Biochemist: The target is RsfS, a ribosomal silencing factor from Actinomycetota, and the binder is a 90-residue minibinder.

Target sequence: MSARLPGYTPEARDERTRRELNPLEQARETAALCQEKLATDVTILDMQGVCDFTDYFVIASGRNTRQTKAVYDEVAQVLKKDHALLPRSTAGVREGDWIVADFLDVVLHLFTPETRSFYRLEELWDDVPSVEVAAV

Starting binder: SEEEKERGIKNAKRLQELADLYRAIKEKGGEKAKEIMNMVPEEMLRFIFLVLEPSEDVEEEKEKFREKIRKKMNEPGYEDLRPVLESYLQ

Where do they meet?

Structural biologist: The binder's first two helices cover a site made up of the target's strands around A91, W98 and V100, a helical stretch including F118, Y119 and L124, and loops bearing L5, F53 and D127. All structures and binding outcomes here are computed, not measured.

Biochemist: Take the starting binder as the reference. Does L15→S/E42→P hold the target more firmly?

Structural biologist: No, far less firmly in the prediction. In the reference, L15 on helix 1 rests against the target's W98 and Y119, and E42 on helix 2 against its F53. The variant has no reliable placement. Serine gives up hydrophobic surface and proline can disturb a helix, so either could be responsible.

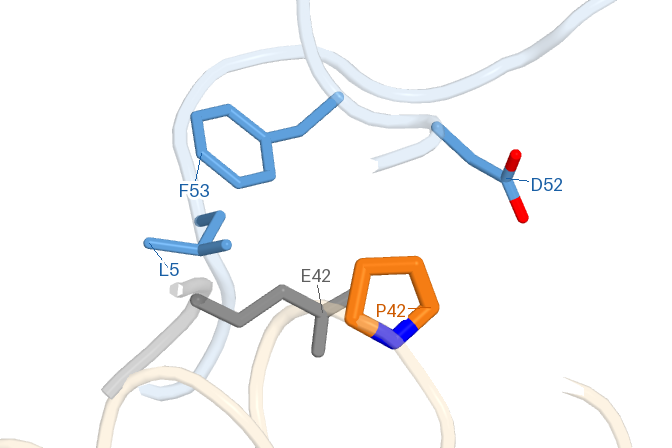
E42→P overlaid on the reference pose near target L5, D52 and F53, with the old side chain gray, the new one orange and target residues blue. These views use one predicted model apiece and draw its polar contacts as dashes; some don't hold up in repeat predictions, and the text doesn't count them.

Biochemist: Does L52→S/E53→T bind more tightly than the reference?

Structural biologist: No, predicted binding is much weaker. L52, ending helix 2, lies against target A91, W98 and V100, while E53 in the following loop touches A91. No convincing complex forms afterward. A hydroxyl may suit that nonpolar patch poorly, though the two changes aren't separated.

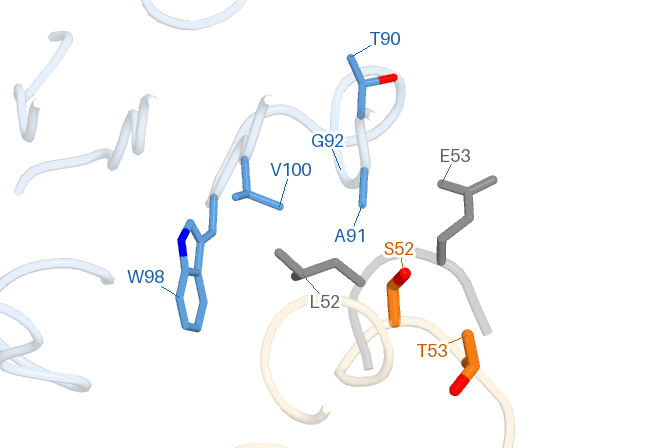
L52→S/E53→T overlaid on the reference pose near target A91, W98 and V100.

Biochemist: Is binding gained or reduced with R46→P?

Structural biologist: Sharply reduced, as modelled. R46 leans on target L5, and with proline the binder finds no dependable position. Proline lacks the backbone NH needed for helical hydrogen bonding, so it probably distorts helix 2.

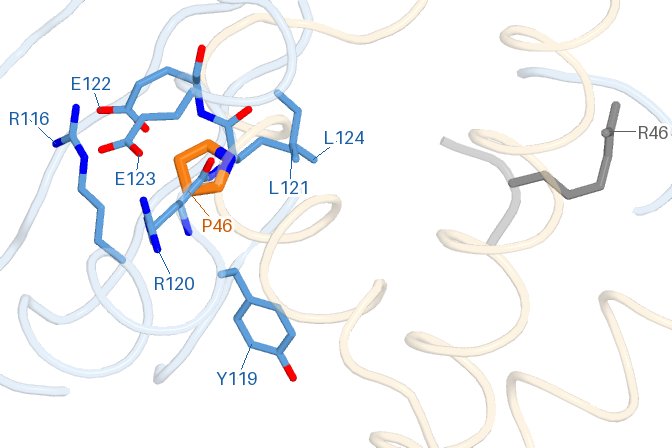
R46→P overlaid on the reference pose, with target R116, Y119 and L124 among the residues drawn.

Biochemist: Is the Q16→M version a better binder than the reference?

Structural biologist: No, it's predicted to be poorer. Q16 on helix 1 only grazes target L124, and methionine makes no lasting contact. Binder E53 gains a hydrogen bond to the backbone of target G92, while binder I48 loses target V100. Those shifts don't clearly explain the decline.

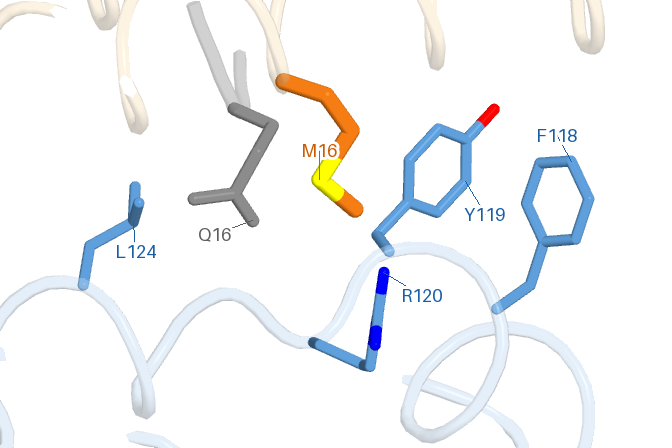
Q16→M with target F118, Y119, R120 and L124.

Biochemist: Describe how G8→S binds compared with the reference.

Structural biologist: Much more weakly, by prediction. G8 on helix 1 just brushes target F118 and Y119, and the serine variant cannot be placed with confidence. Perhaps even a small side chain crowds the approach to those rings.

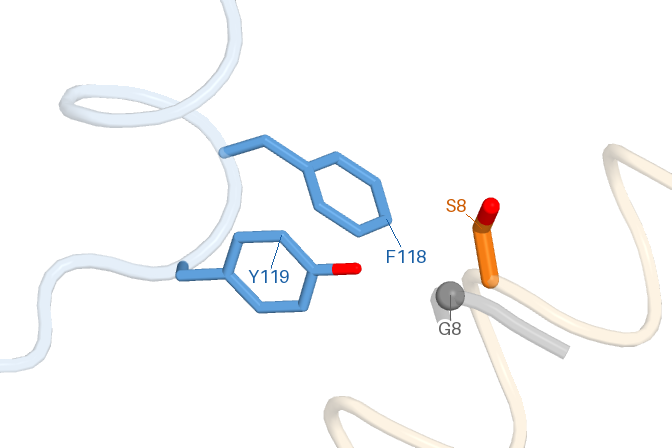
G8→S with target F118 and Y119.

Biochemist: I'm curious whether A12→W/L52→D leaves the target more firmly bound.

Structural biologist: No, less firmly in the model, and the binder sits differently. A12 on helix 1 nestles against target F118 and Y119; tryptophan keeps Y119 and hydrogen-bonds to its backbone. Aspartate at 52 merely skims target T90 and A91, giving up leucine's packing. Charge may be unwelcome there, but neither change is isolated.

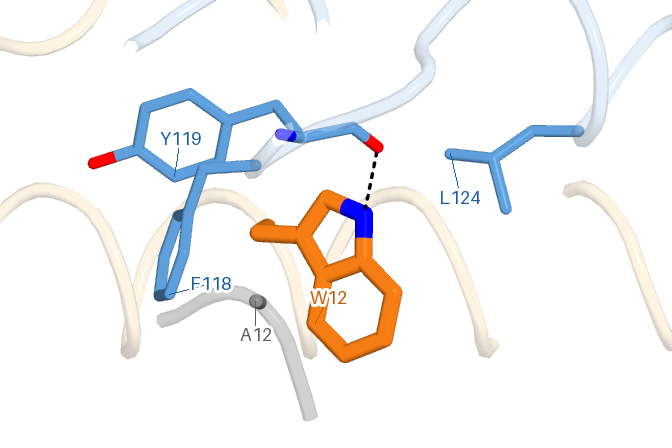
A12→W with target F118, Y119 and L124.

Biochemist: Does K26→Q/M44→F bind the target more tightly?

Structural biologist: No, computed binding is far weaker. K26 on helix 1 forms a salt bridge with target D127, and M44 on helix 2 fits against target L124 and W125. The variant's placement is uncertain. Losing the charge, swapping a flexible chain for a rigid ring, or both could account for it.

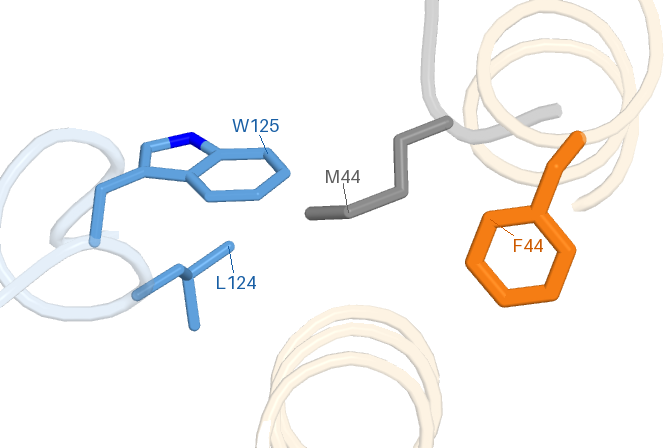
M44→F overlaid on the reference pose near target L124 and W125.

Biochemist: Does L52→M gain binding or lose it?

Structural biologist: It's predicted to lose a great deal. Leucine's contacts with target A91, W98 and V100 give way to no settled arrangement. Methionine is also hydrophobic, so its greater length or flexibility may be the trouble.

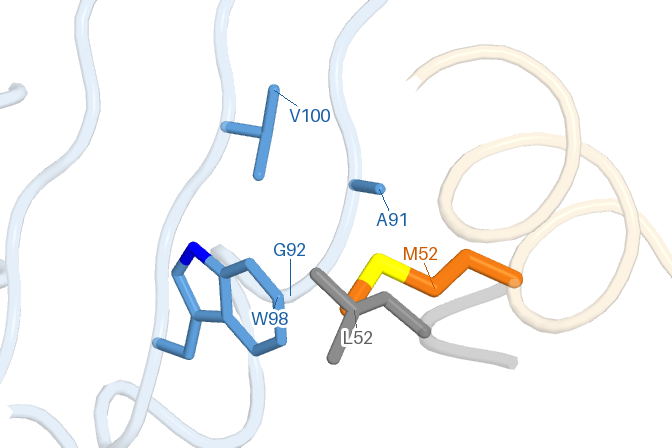
L52→M with target A91, G92, W98 and V100.

Biochemist: Does Q16→L make a better binder?

Structural biologist: No, a poorer one in the prediction. Glutamine's glancing contact with target L124 becomes equally faint contact with F118, Y119 and R120. As with methionine, the added hydrophobic surface seems to find nowhere to bury itself.

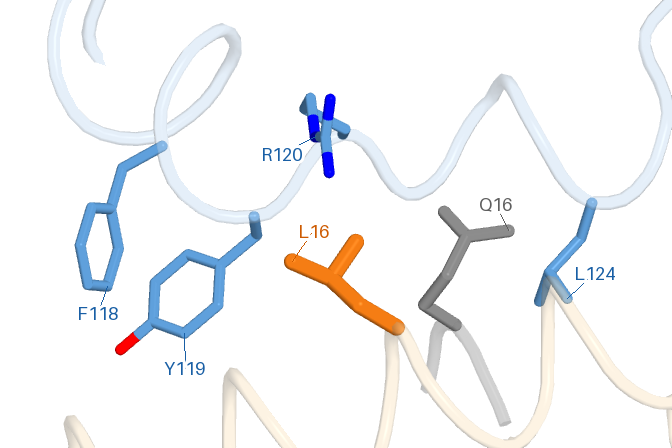
Q16→L with target F118, Y119, R120 and L124.

Biochemist: How does Q16→M/F49→L compare with the reference?

Structural biologist: It's expected to bind far more weakly, with no trustworthy pose. Q16 hardly reaches the target, but F49 on helix 2 spreads across target S89, T90, A91, V100 and D102. Q16→M alone costs less, which casts suspicion on losing the ring.

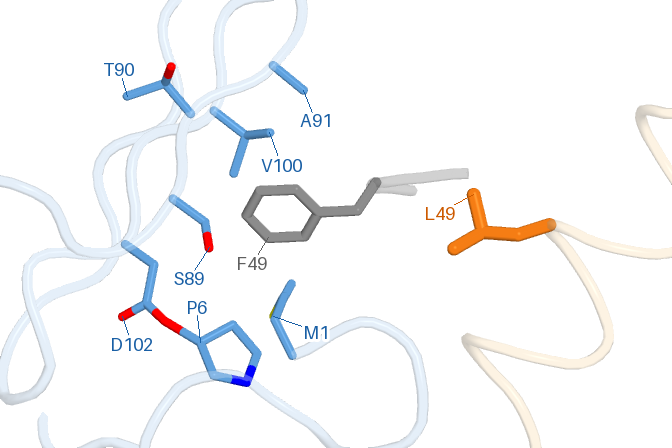
F49→L overlaid on the reference pose near target S89, T90, A91, V100 and D102.

Biochemist: Is the target held more firmly with L45→I?

Structural biologist: Yes, more firmly as modelled, and this becomes the reference. L45 on helix 2 touches target L5, F53 and V107. Isoleucine keeps only F53, which binder P41 no longer contacts. Its branching near the backbone may fit better, but the contacts alone don't explain the gain.

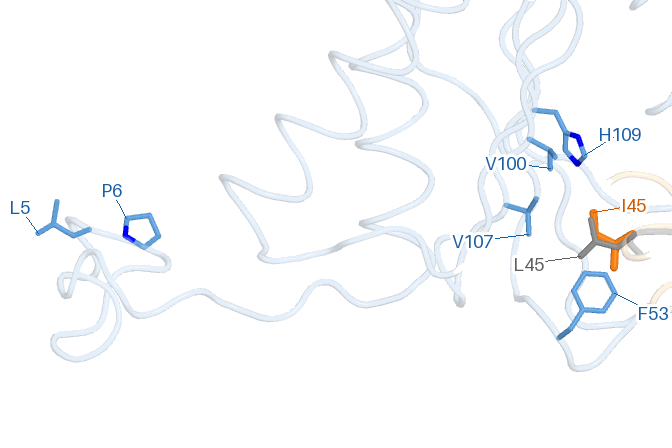
L45→I with target L5, F53 and V107.

Biochemist: On that new reference, does F49→L tighten binding?

Structural biologist: No, predicted binding is far weaker. The phenylalanine covers target S89, T90, A91 and V100, whereas leucine leaves the binder without a reliable position. With the change now isolated, it seems these strands call for a broad, flat ring.

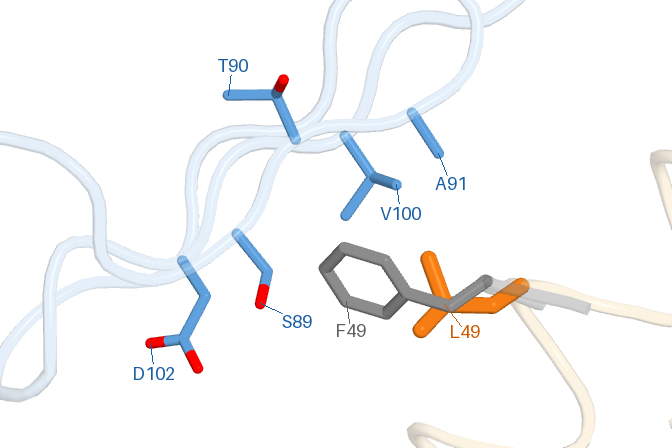
F49→L overlaid on the reference pose near target S89, T90, A91 and V100.

Biochemist: Is binding gained or reduced with L52→A?

Structural biologist: Gained, by prediction, so it joins L45→I in the reference. Alanine keeps target A91 and W98 while losing V100. Binder V51 now reaches target W98 and Y119, and binder R23 meets target D126. A small nonpolar group may let the helix settle closer, consistent with the setbacks in variants carrying methionine, serine or aspartate here.

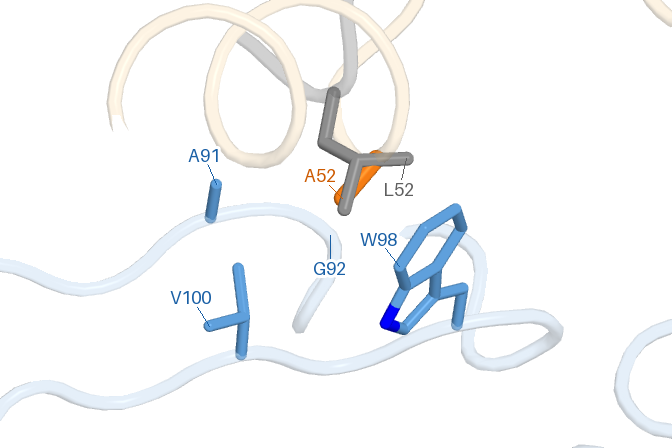
L52→A with target A91, G92, W98 and V100.

Biochemist: Is R23→K/I45→V a better binder than that reference?

Structural biologist: No, it's modelled as much poorer. R23 on helix 1 hydrogen-bonds to the backbone of target L124 and lies against D126; lysine trades these for a salt bridge with D126. Valine at 45 keeps target F53 and adds F57. The new contacts apparently don't compensate, and either change could be at fault.

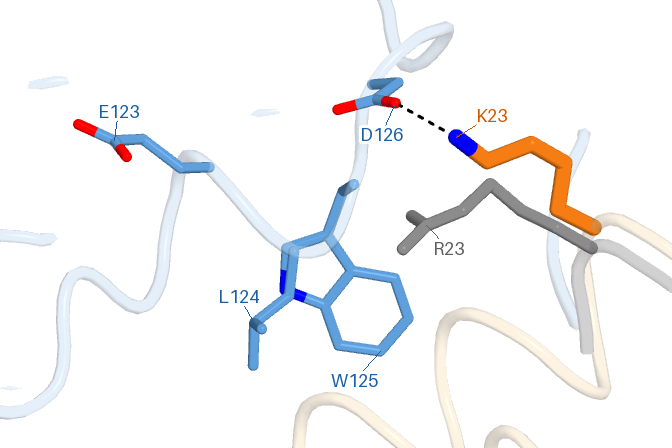
R23→K with target E123, L124, W125 and D126.

Biochemist: Describe how P41→A/I45→V binds relative to the reference.

Structural biologist: More weakly, in the prediction. Alanine at 41 on helix 2 touches target V50 and C51 just as proline does, and valine again adds target F57 to F53. Valine is common to this setback and the previous one, but the contacts offer no clear cause.

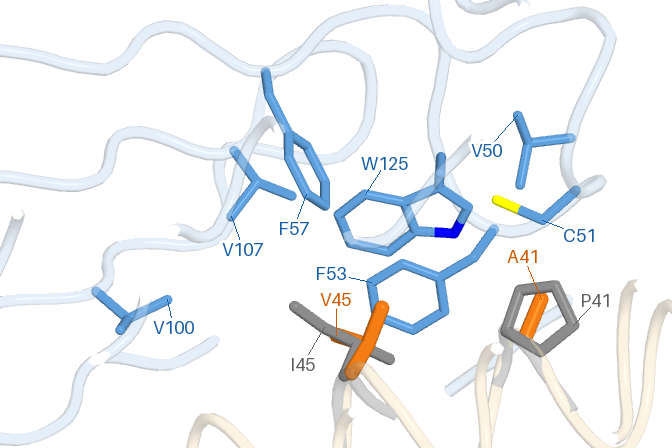
P41→A/I45→V with target V50, C51, F53 and F57.

Biochemist: I wonder whether P41→A/E42→V grips the target more firmly.

Structural biologist: Yes, the computed grip is firmer, and both changes enter the reference. A41 retains target V50 and C51, while V42 sits against target F53, which glutamate only grazes in the previous reference. Binder N38 gains target C51, I45 gains F57, and R46 hydrogen-bonds to the backbone of P6, though binder L15 loses Y119. Valine plausibly suits the aromatic ring and alanine the helix, but the credit belongs to the pair.

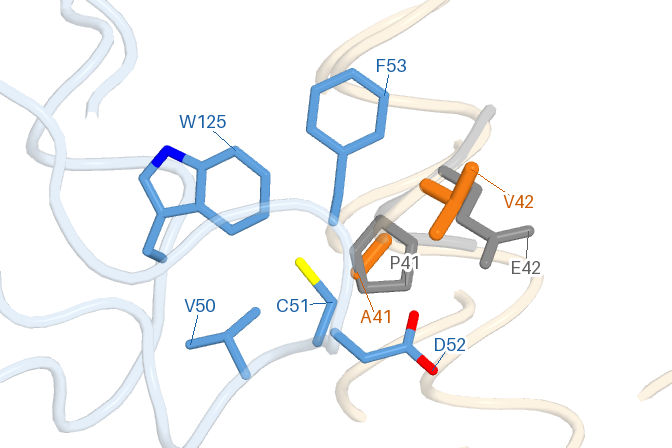
P41→A/E42→V with target V50, C51, D52 and F53.

Biochemist: Does K26→Y/I45→V bind more tightly than this reference?

Structural biologist: No, modelled binding is much weaker. Tyrosine loses the salt bridge to target D127 and finds no stable partner. Valine keeps target F53 and F57, but binder L15 loses target L124, and binder R46 and F49 both lose target P6. The missing charge may matter, although valine confounds the comparison.

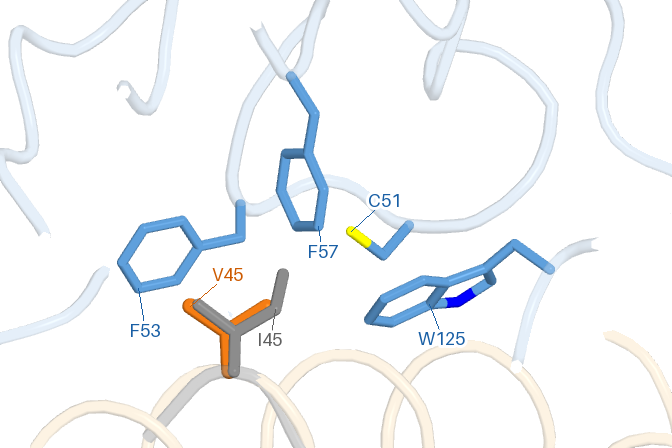
I45→V with target C51, F53, F57 and W125.

Biochemist: Is binding gained or reduced with I45→Q?

Structural biologist: Reduced, as predicted. Glutamine keeps target F53 but loses F57. Binder N38 and A41 also stop packing against target C51, and V42 against F53, while binder N11 picks up target Y119. A polar amide probably fits this hydrophobic cluster poorly.

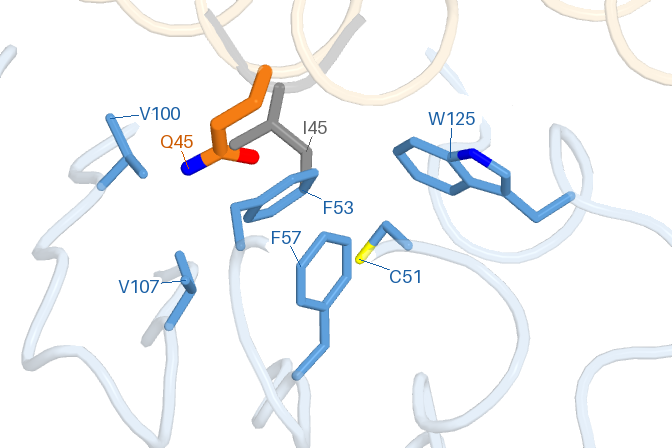
I45→Q with target C51, F53, F57 and V107.

Biochemist: Which design is best overall?

Structural biologist: The one carrying P41→A/E42→V/L45→I/L52→A. It's predicted to bind far better than the starting binder, with a confidently modelled interface.

Final binder: SEEEKERGIKNAKRLQELADLYRAIKEKGGEKAKEIMNMVAVEMIRFIFLVAEPSEDVEEEKEKFREKIRKKMNEPGYEDLRPVLESYLQ

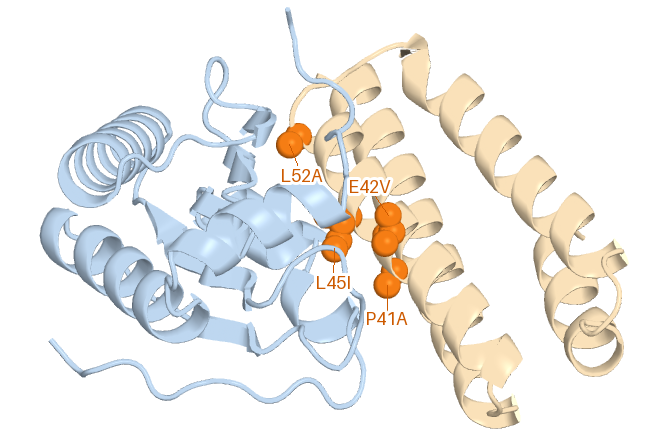
The whole final complex, with the target pale blue, the binder pale orange and side chains that differ from the start as orange spheres.

Biochemist: So what does this target want from a binder?

Structural biologist: The predictions favor a carefully sized hydrophobic face on helix 2. The clearest preferences are an aromatic F49 over the target's strands, I45 against target F53 and F57, and a small nonpolar A52 beside target A91 and W98. A41 and V42 are favored together along the target's V50 to F53 loop, with binder M44, I48 and V51 completing the face.

On helix 1, the favored design keeps small G8 and A12 near target F118 and Y119, hydrophobic L15 against target L124, and polar Q16 at the margin. Binder R23 bonds to the target's backbone and K26 pairs with target D127, though the support for positions 12, 15, 23 and 26 comes only from combined changes.

The predictions argue against proline at 46, serine at 8, leucine at 49, methionine at 52, glutamine at 45, and methionine or leucine at 16. Less directly, they also discourage proline at 42, valine at 45 and polar side chains at 52. Shape appears to matter as much as hydrophobicity, and extra contacts alone don't ensure better predicted binding.